# Nanobody variants against a putative quinol monooxygenase

The starting design is a nanobody modelled against helices and a strand of a putative quinol monooxygenase from Actinomycetes. All structures and binding outcomes here are computed, not measured.

Target sequence: MASISPAQPGKVIRFTAKPGRGDELFALCADASARSSAVDRSIISRSEDDPDTMWAMEWFISDEALAAQDADPSWDAVHEEIGALVTDYESVNVRAVYSHL

Starting nanobody: EVQLVESGGGLVQPGRSLTLSCAASGFNFRVYAMGWYRQAPGKQRELVAAIGQRRINYADSVKGRFTISRDNAKNSIYLQMNSLRPEDTALYYCAKARNFGTIVLGPELVKYWGQGTQVTVSS

Predicted structure:
């Protein structure tokens, strides 16, 4: 392998659940992430300031795998279930530049 | 029970402006990306503009002339079309993304379409 270059696509995501539904939202998101063949790594964290807000950092196997999952209708039902629990949502696309795991 | 209802189309002269509206119902509007597509006679449906919660994308052909916006309180998106040209003539469709938060970039990422509103630009 020549030089290491950052290329792995990722997303940094904030979800805010309906009041009091944070535990339910977390469980759905964790389950969906665990079942995804496109997700390489995922860390889902709950905000200490608001138990109904969570942050997810997900890294995908490739751009192609992410695009295929985004277009795959078999995820519609779980995405609709998650979407029904969320009052606010923000997602930022990122590229890995360094990791220490 | 998702419904997307477009309005605001019509016949206008080149150089004039129109505003399209799309009223949405039956889903948690604020968390989904929404978009405008258009289909001219004999052509494939193409993305015009897409809007997420904070990000907006435009087709190169409309950049600088069209503005997409959303009003989460009214469950609506709008398309302000300025400096209209004959090549903007098309049936314009409101679109709801398949996934929450995903910007609508291609038709495979669209779950629901409206019925369309006709825009005709001719002298």
């Amino acid at each position: 392998m020549a030089s290491i270059s950052p290329a792995q696509p990722g997303k940094v995501i904030r979800f805010t659940a309906k009041p009091g539904r944070g535990d339910e939202l977390f469980a759905l998101c964790a389950d969906a992430s665990a079942r995804s063949s496109a997700v390489d790594r995922s860390i889902i964290s709950r905000s200490e300031d608001d138990p109904d807000t969570m942050w997810a950092m997900e890294w995908f196997i490739s751009d192609e795998a992410l695009a295929a999952q985004d277009a795959d209708p078999s995820w519609d039902a779980v995405h609709e279930e998650i979407g029904a629990l969320v009052t606010d949502y923000e997602s930022v696309n990122v590229r890995a530049v360094y990791s220490h795991l | 029970e998702v419904q997307l209802v477009e309005s605001g189309g019509g016949l206008v002269q080149p150089g004039r402006s129109l505003t399209l509206s799309c009223a949405a119902s039956g889903f948690n509007f604020r968390v989904y990306a929404m978009g405008w597509y258009r289909q001219a006679p004999g052509k494939q449906r193409e993305l015009v503009a897409a809007i997420g919660q904070r990000r907006i994308n435009y087709a190169d052909s409309v950049k600088g002339r069209f503005t997409i916006s959303r009003d989460n309180a009214k469950n609506s998106i709008y398309l302000q079309m300025n400096s209209l040209r004959p090549e903007d003539t098309a049936l314009y469709y409101c679109a709801k993304a398949r996934n929450f938060g995903t910007i609508v970039l291609g038709p495979e990422l669209v779950k629901y379409w409206g019925q369309g509103t006709q825009v005709t630009v001719s002298s």

Numbering is sequential along each chain, not by an antibody scheme. The binder's CDR1 loop hydrogen-bonds to the target backbone, while CDR2 meets the strand at target Asp88 to Glu90. CDR3 sets Phe100 among target Phe15, His79, Ile82 and Tyr89, and pairs Arg98 and Lys111 with target Asp76. Each trial mutates the parent sequence, meaning the best binder so far.

## Trial 1: Arg54His + Leu109Lys

Binder Arg54 forms salt bridges with target Asp88 and Glu90, close to the like-charged Arg14. Binder Leu109 rests on target Asp70 and Ala71. The variant is a poorer predicted binder and is dropped. No reliable pose emerges, so lost charge pairing and disturbed packing are only possible causes.

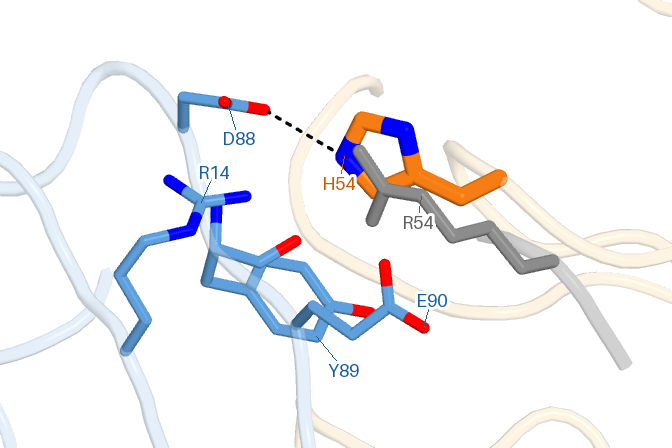
Arg54His near target Arg14, Asp88 and Glu90, with the old side chain gray, the new one orange and target residues blue. Here and below, any dashes link polar atoms that lie close in one sampled model; some don't hold up in repeat predictions, and the text doesn't count them.

## Trial 2: Gly101Glu + Glu108Thr

Binder Gly101 grazes target Tyr89, and binder Glu108 lies against target Ala71. Together the mutations are expected to hurt badly. The model cannot place this variant with certainty, though a new carboxylate at 101 may suit the acidic surface poorly.

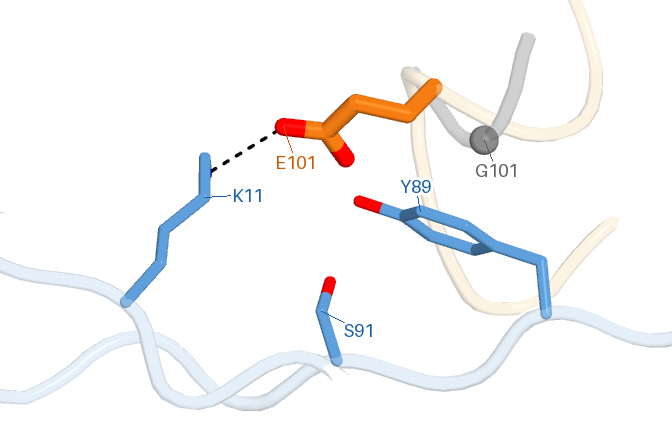
Gly101Glu near target Lys11, Tyr89 and Ser91.

## Trial 3: Tyr32Phe + Phe100Met

Binder Tyr32 brushes target His79 and Glu80, while binder Phe100 contacts target Phe15, His79, Ile82 and Tyr89. This is a better predicted binder and becomes the parent sequence.

Phe32 packs against target Glu80, which gains a salt bridge from binder Lys96. Met100 lies on target Ile82, Gly83 and Tyr89. Removing the hydroxyl may let the ring settle, and flexible methionine may fit the nonpolar patch, but their contributions are not separated here.

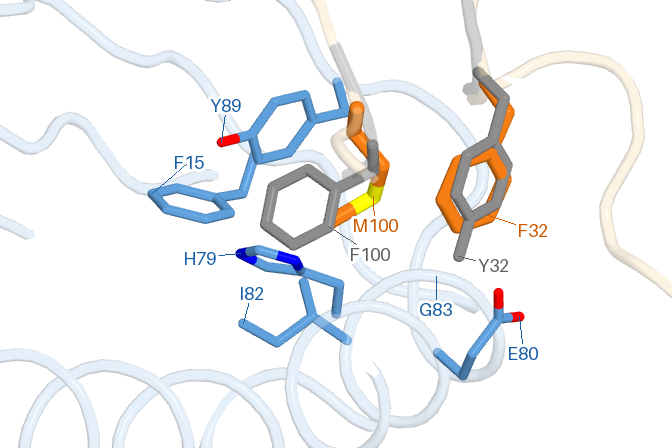
Tyr32Phe and Phe100Met among target His79, Glu80, Ile82 and Tyr89.

## Trial 4: Arg55Glu + Met100Leu

Binder Arg55 only just reaches target Val92, and binder Met100 sits on target Ile82, Gly83 and Tyr89. The pair is expected to help, and both are carried forward.

Glu55 has no lasting target contact, while Leu100 keeps target Ile82 and Tyr89. Binder Asn99 gains packing on target Asp70, and binder Phe32 loses its packing on target Glu80. Leucine may cover the patch with less flexibility to give up, although Glu55 could act indirectly.

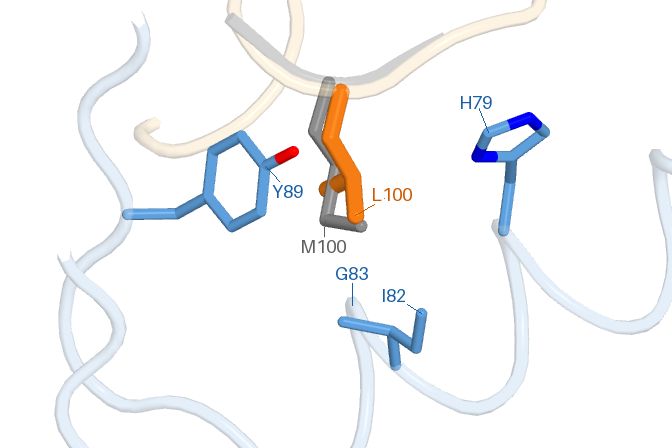
Met100Leu beside target His79, Ile82, Gly83 and Tyr89.

## Trial 5: Gly101His

Binder Gly101, in marginal contact with target Tyr89, acquires an imidazole side chain. Predicted binding is about the same, so the parent sequence stays. His101 packs against and hydrogen-bonds to target Asp70, but binder Asn99 loses its packing there and its hydrogen bond to target His79. The gains and losses plausibly cancel.

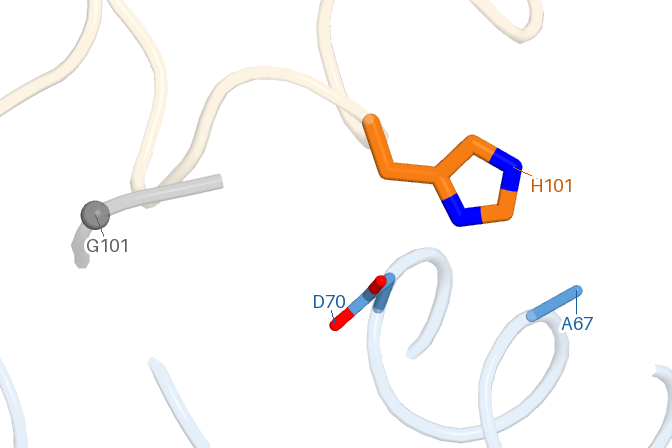
Gly101His near target Ala67 and Asp70, with the parent laid onto the new pose.

## Trial 6: Gly101Ala

The same binder glycine, at the edge of target Tyr89, gains a methyl group. The result is a far poorer predicted binder.

Ala101 scarcely meets target Asp70, and the pose shifts: binder Asn28 trades its hydrogen bonds to the backbone of target Gly83 and Val86 for bonds to Glu80. Glycine may permit a loop shape that side chains disturb, with histidine compensating through contacts that alanine cannot make.

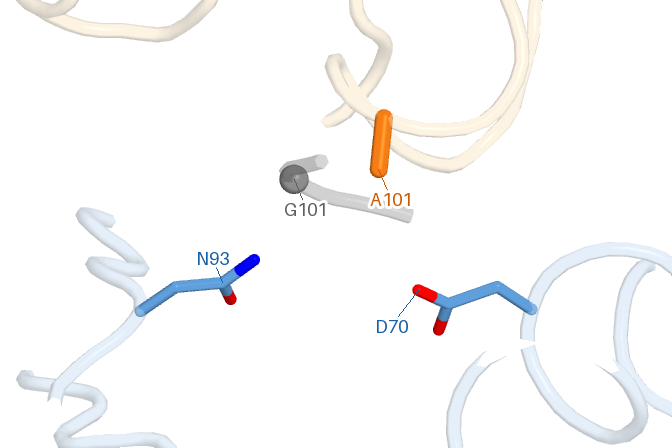
Gly101Ala near target Asp70 and Asn93, with the parent laid onto the new pose.

## Trial 7: Arg54Met + Lys111Pro

Binder Arg54 and Lys111 form salt bridges with target Glu90 and Asp76, respectively. Replacing both is expected to hurt greatly. Met54 finds no stable partner, and Pro111 hardly reaches target Asp76. Lost pairing with the carboxylates is a likely cause, and proline may also strain the loop.

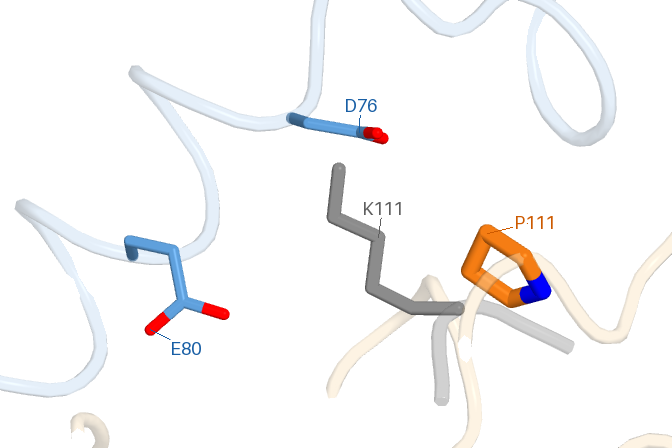
Lys111Pro near target Asp76 and Glu80.

## Trial 8: Arg54Gly + Gly101Phe

Binder Arg54 pairs with target Glu90, while binder Gly101 skims target Tyr89. This combination makes a much poorer predicted binder. Without a dependable pose, the cause could be the missing charge, an altered CDR3 shape or both.

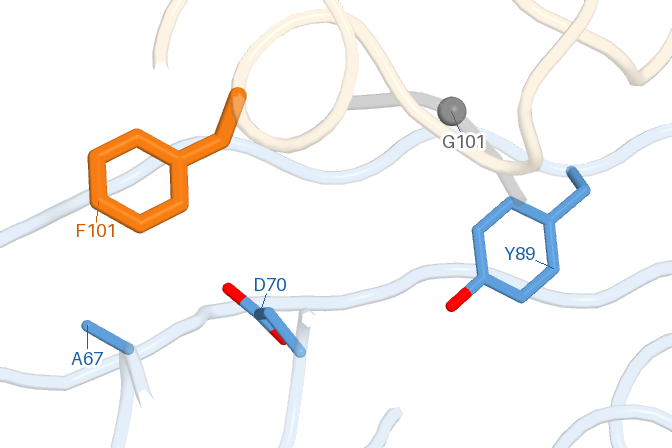
Gly101Phe near target Ala67, Asp70 and Tyr89, with the variant laid onto the parent's pose.

## Trial 9: Arg98Asn + Leu100Phe

Binder Arg98 lies along target Pro73 and forms a salt bridge with Asp76, and binder Leu100 contacts target Ile82 and Tyr89. The mutations are expected to hurt severely, and the pose is uncertain. Phenylalanine fits at 100 in the starting design, so suspicion falls more on the short, neutral Asn98.

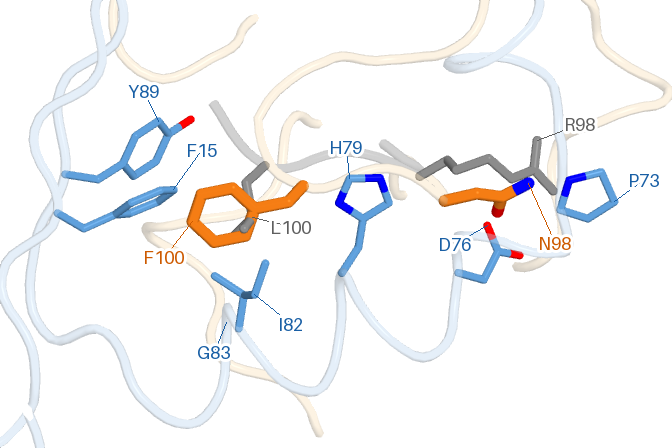
Arg98Asn and Leu100Phe with target Pro73, Asp76, Ile82 and Tyr89.

## Trial 10: Gln53Ser + Thr102Glu

Binder Gln53 hydrogen-bonds to the backbone of target Tyr89, and binder Thr102 lightly touches target Lys11. A far poorer predicted binder results, with no trustworthy placement. Serine may be too short to reach the strand, or glutamate may be unwelcome near an acidic site.

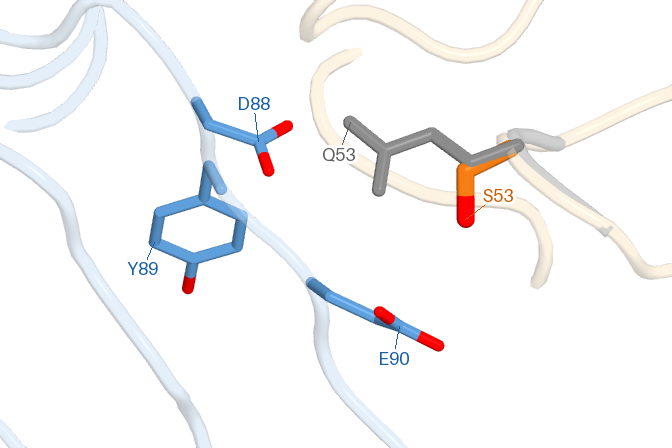
Gln53Ser beside target Asp88, Tyr89 and Glu90, with the variant laid onto the parent's pose.

## Trial 11: Arg98His + Leu100Met

Binder Arg98 engages target Pro73 and Asp76, while binder Leu100 covers target Ile82 and Tyr89. The variant is a much poorer predicted binder.

His98 hydrogen-bonds to target Asp76 and the Asp70 backbone, but the salt bridge and Pro73 contact disappear. Met100 touches target His79, Ile82, Gly83 and Tyr89. Hydrogen bonds may be a weak substitute for arginine's charge and reach, though methionine could share the cost.

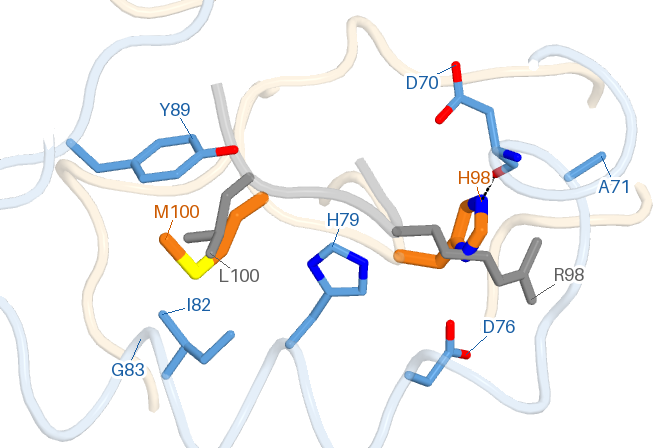
Arg98His and Leu100Met with target Asp70, Asp76, His79, Ile82 and Tyr89.

## Trial 12: Arg30Glu + Arg98Tyr

In the parent sequence, Arg30 forms a salt bridge with target Asp88, as Arg98 does with target Asp76. These mutations are expected to hurt heavily. No pose is well supported, but removing both positive charges and adding a negative one probably spoils the match to the acidic target.

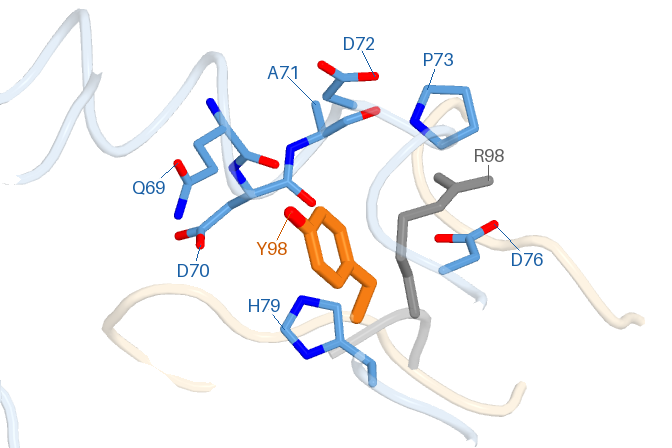
Arg98Tyr near target Asp70, Pro73 and Asp76, with the variant laid onto the parent's pose.

## Trial 13: Arg30Leu + Leu100Asn

Binder Arg30 pairs with target Asp88, and binder Leu100 rests on target Ile82 and Tyr89. This variant is a poorer predicted binder.

Leu30 touches target Asp88 without a salt bridge. Asn100 makes hydrogen bonds with target His79 and Tyr89 but leaves Ile82, and binder Asn99 loses its bonds to target Asp70 and His79. The new contacts apparently do not repay these losses.

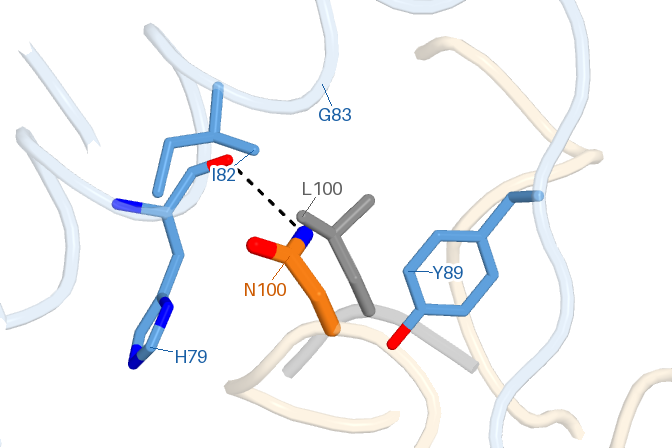
Leu100Asn among target His79, Ile82, Gly83 and Tyr89.

## Trial 14: Lys111Asn

Binder Lys111 lies against target Asp76 and forms a salt bridge with it. The mutation is expected to help and joins the parent sequence.

Asn111 keeps the packing and hydrogen-bonds to target Asp76. Elsewhere, binder Asn28 and Phe32 gain packing on target Gly83 and Glu80, and binder Gln53 bonds to target Asp88. With binder Arg98 already supplying a charge partner, a compact amide may let the loops seat better.

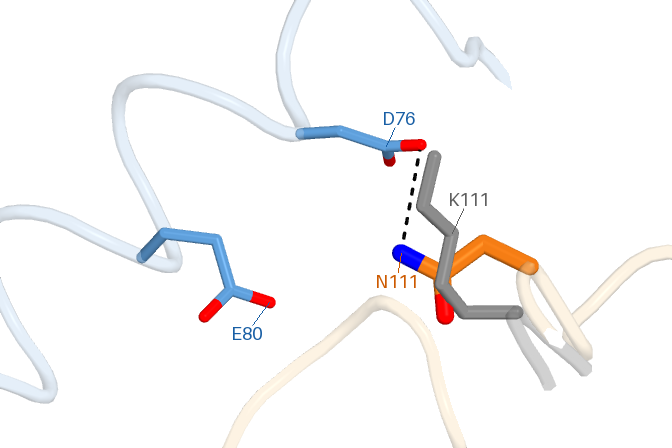
Lys111Asn near target Asp76 and Glu80.

## Trial 15: Asn28Ser + Asn111Arg

Binder Asn28 hydrogen-bonds to the backbone of target Gly83 and Val86, and binder Asn111 to target Asp76. Changing both gives a poorer predicted binder. Ser28 still touches target Gly83 but lacks the backbone bonds, while Arg111 restores a salt bridge to target Asp76. Either the lost bonds or the longer side chain at 111 could be responsible.

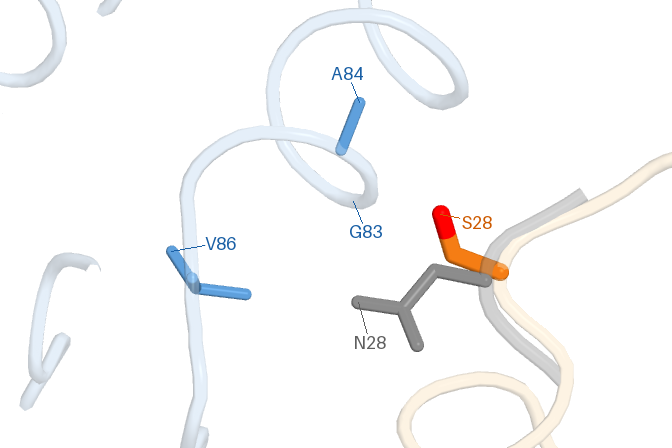
Asn28Ser beside target Gly83, Ala84 and Val86.

## Trial 16: Phe32Tyr

Binder Phe32 sits against target Glu80 and Gly83. Restoring its hydroxyl is expected to hurt. Tyr32 hydrogen-bonds to the backbone of target His79, but binder Arg98 loses its backbone bond to that histidine, and binder Lys96 loses its salt bridge to target Glu80. Accommodating the hydroxyl seems to cost more than its bond returns.

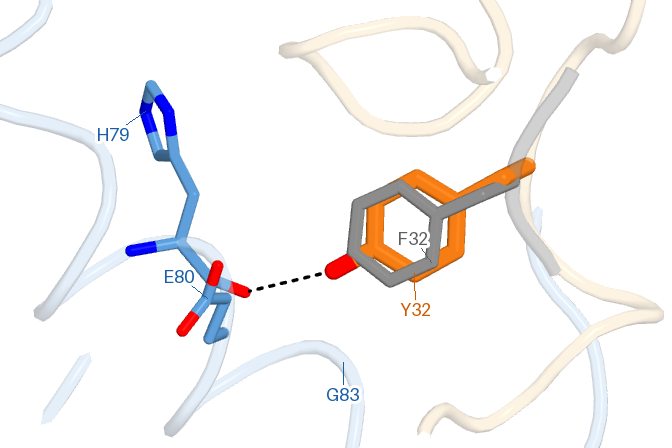
Phe32Tyr with target His79, Glu80 and Gly83.

## Trial 17: Phe32Tyr + Asn111Ser

Binder Phe32 contacts target Glu80 and Gly83, while binder Asn111 bonds to target Asp76. The pair yields a poorer predicted binder and is not kept. Tyr32 again bonds to the backbone of target His79, with the same neighboring losses, and Ser111 only grazes target Asp76. Tyrosine alone is already unfavorable, so serine's share is unclear.

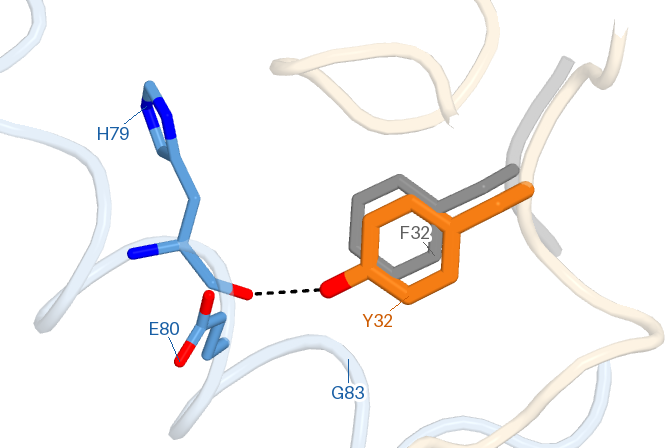
Phe32Tyr in the double mutant, beside target His79, Glu80 and Gly83.

## The final design

The best design comes from trial 14 and differs from the start by Tyr32Phe + Arg55Glu + Phe100Leu + Lys111Asn. It is a far better predicted binder than the start, though its modelled interface is only moderately certain.

Final sequence: EVQLVESGGGLVQPGRSLTLSCAASGFNFRVFAMGWYRQAPGKQRELVAAIGQREINYADSVKGRFTISRDNAKNSIYLQMNSLRPEDTALYYCAKARNLGTIVLGPELVNYWGQGTQVTVSS

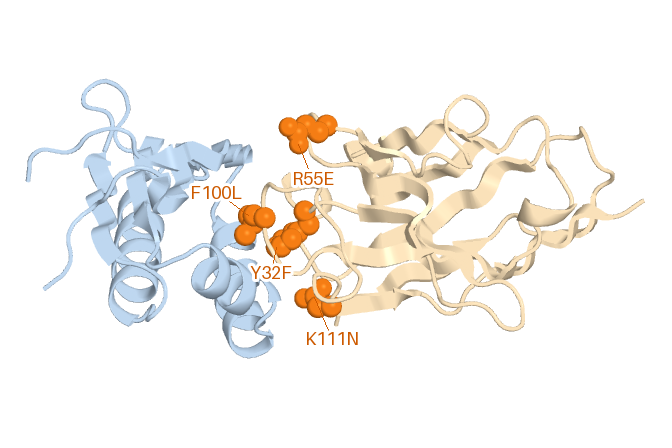
The final complex, with the target pale blue, the binder pale orange and side chains that differ from the start as orange spheres.

## What this target wants

The predictions favor a binder that meets an acidic surface with well-placed arginines: Arg98 at target Asp76, and Arg30 and Arg54 toward the strand bearing target Asp88 and Glu90. Every variant lacking one fares worse, although each carries a second mutation. Positive charge is not preferred everywhere, since a hydrogen-bonding asparagine beats lysine at binder position 111.

They also favor nonpolar side chains at binder positions 100 and 32, with leucine on target Ile82 and Tyr89 and phenylalanine on target Glu80 and Gly83. The amides of binder Asn28, Gln53 and Asn99 supply the surrounding hydrogen bonds. At binder position 101, glycine works and histidine is tolerated.

The clearest things to avoid in the binder are alanine at 101 and tyrosine at 32. Paired mutations also caution against a polar residue at 100, shorter side chains at 28 and 53, proline at 111, and new acidic residues at 30, 101 or 102.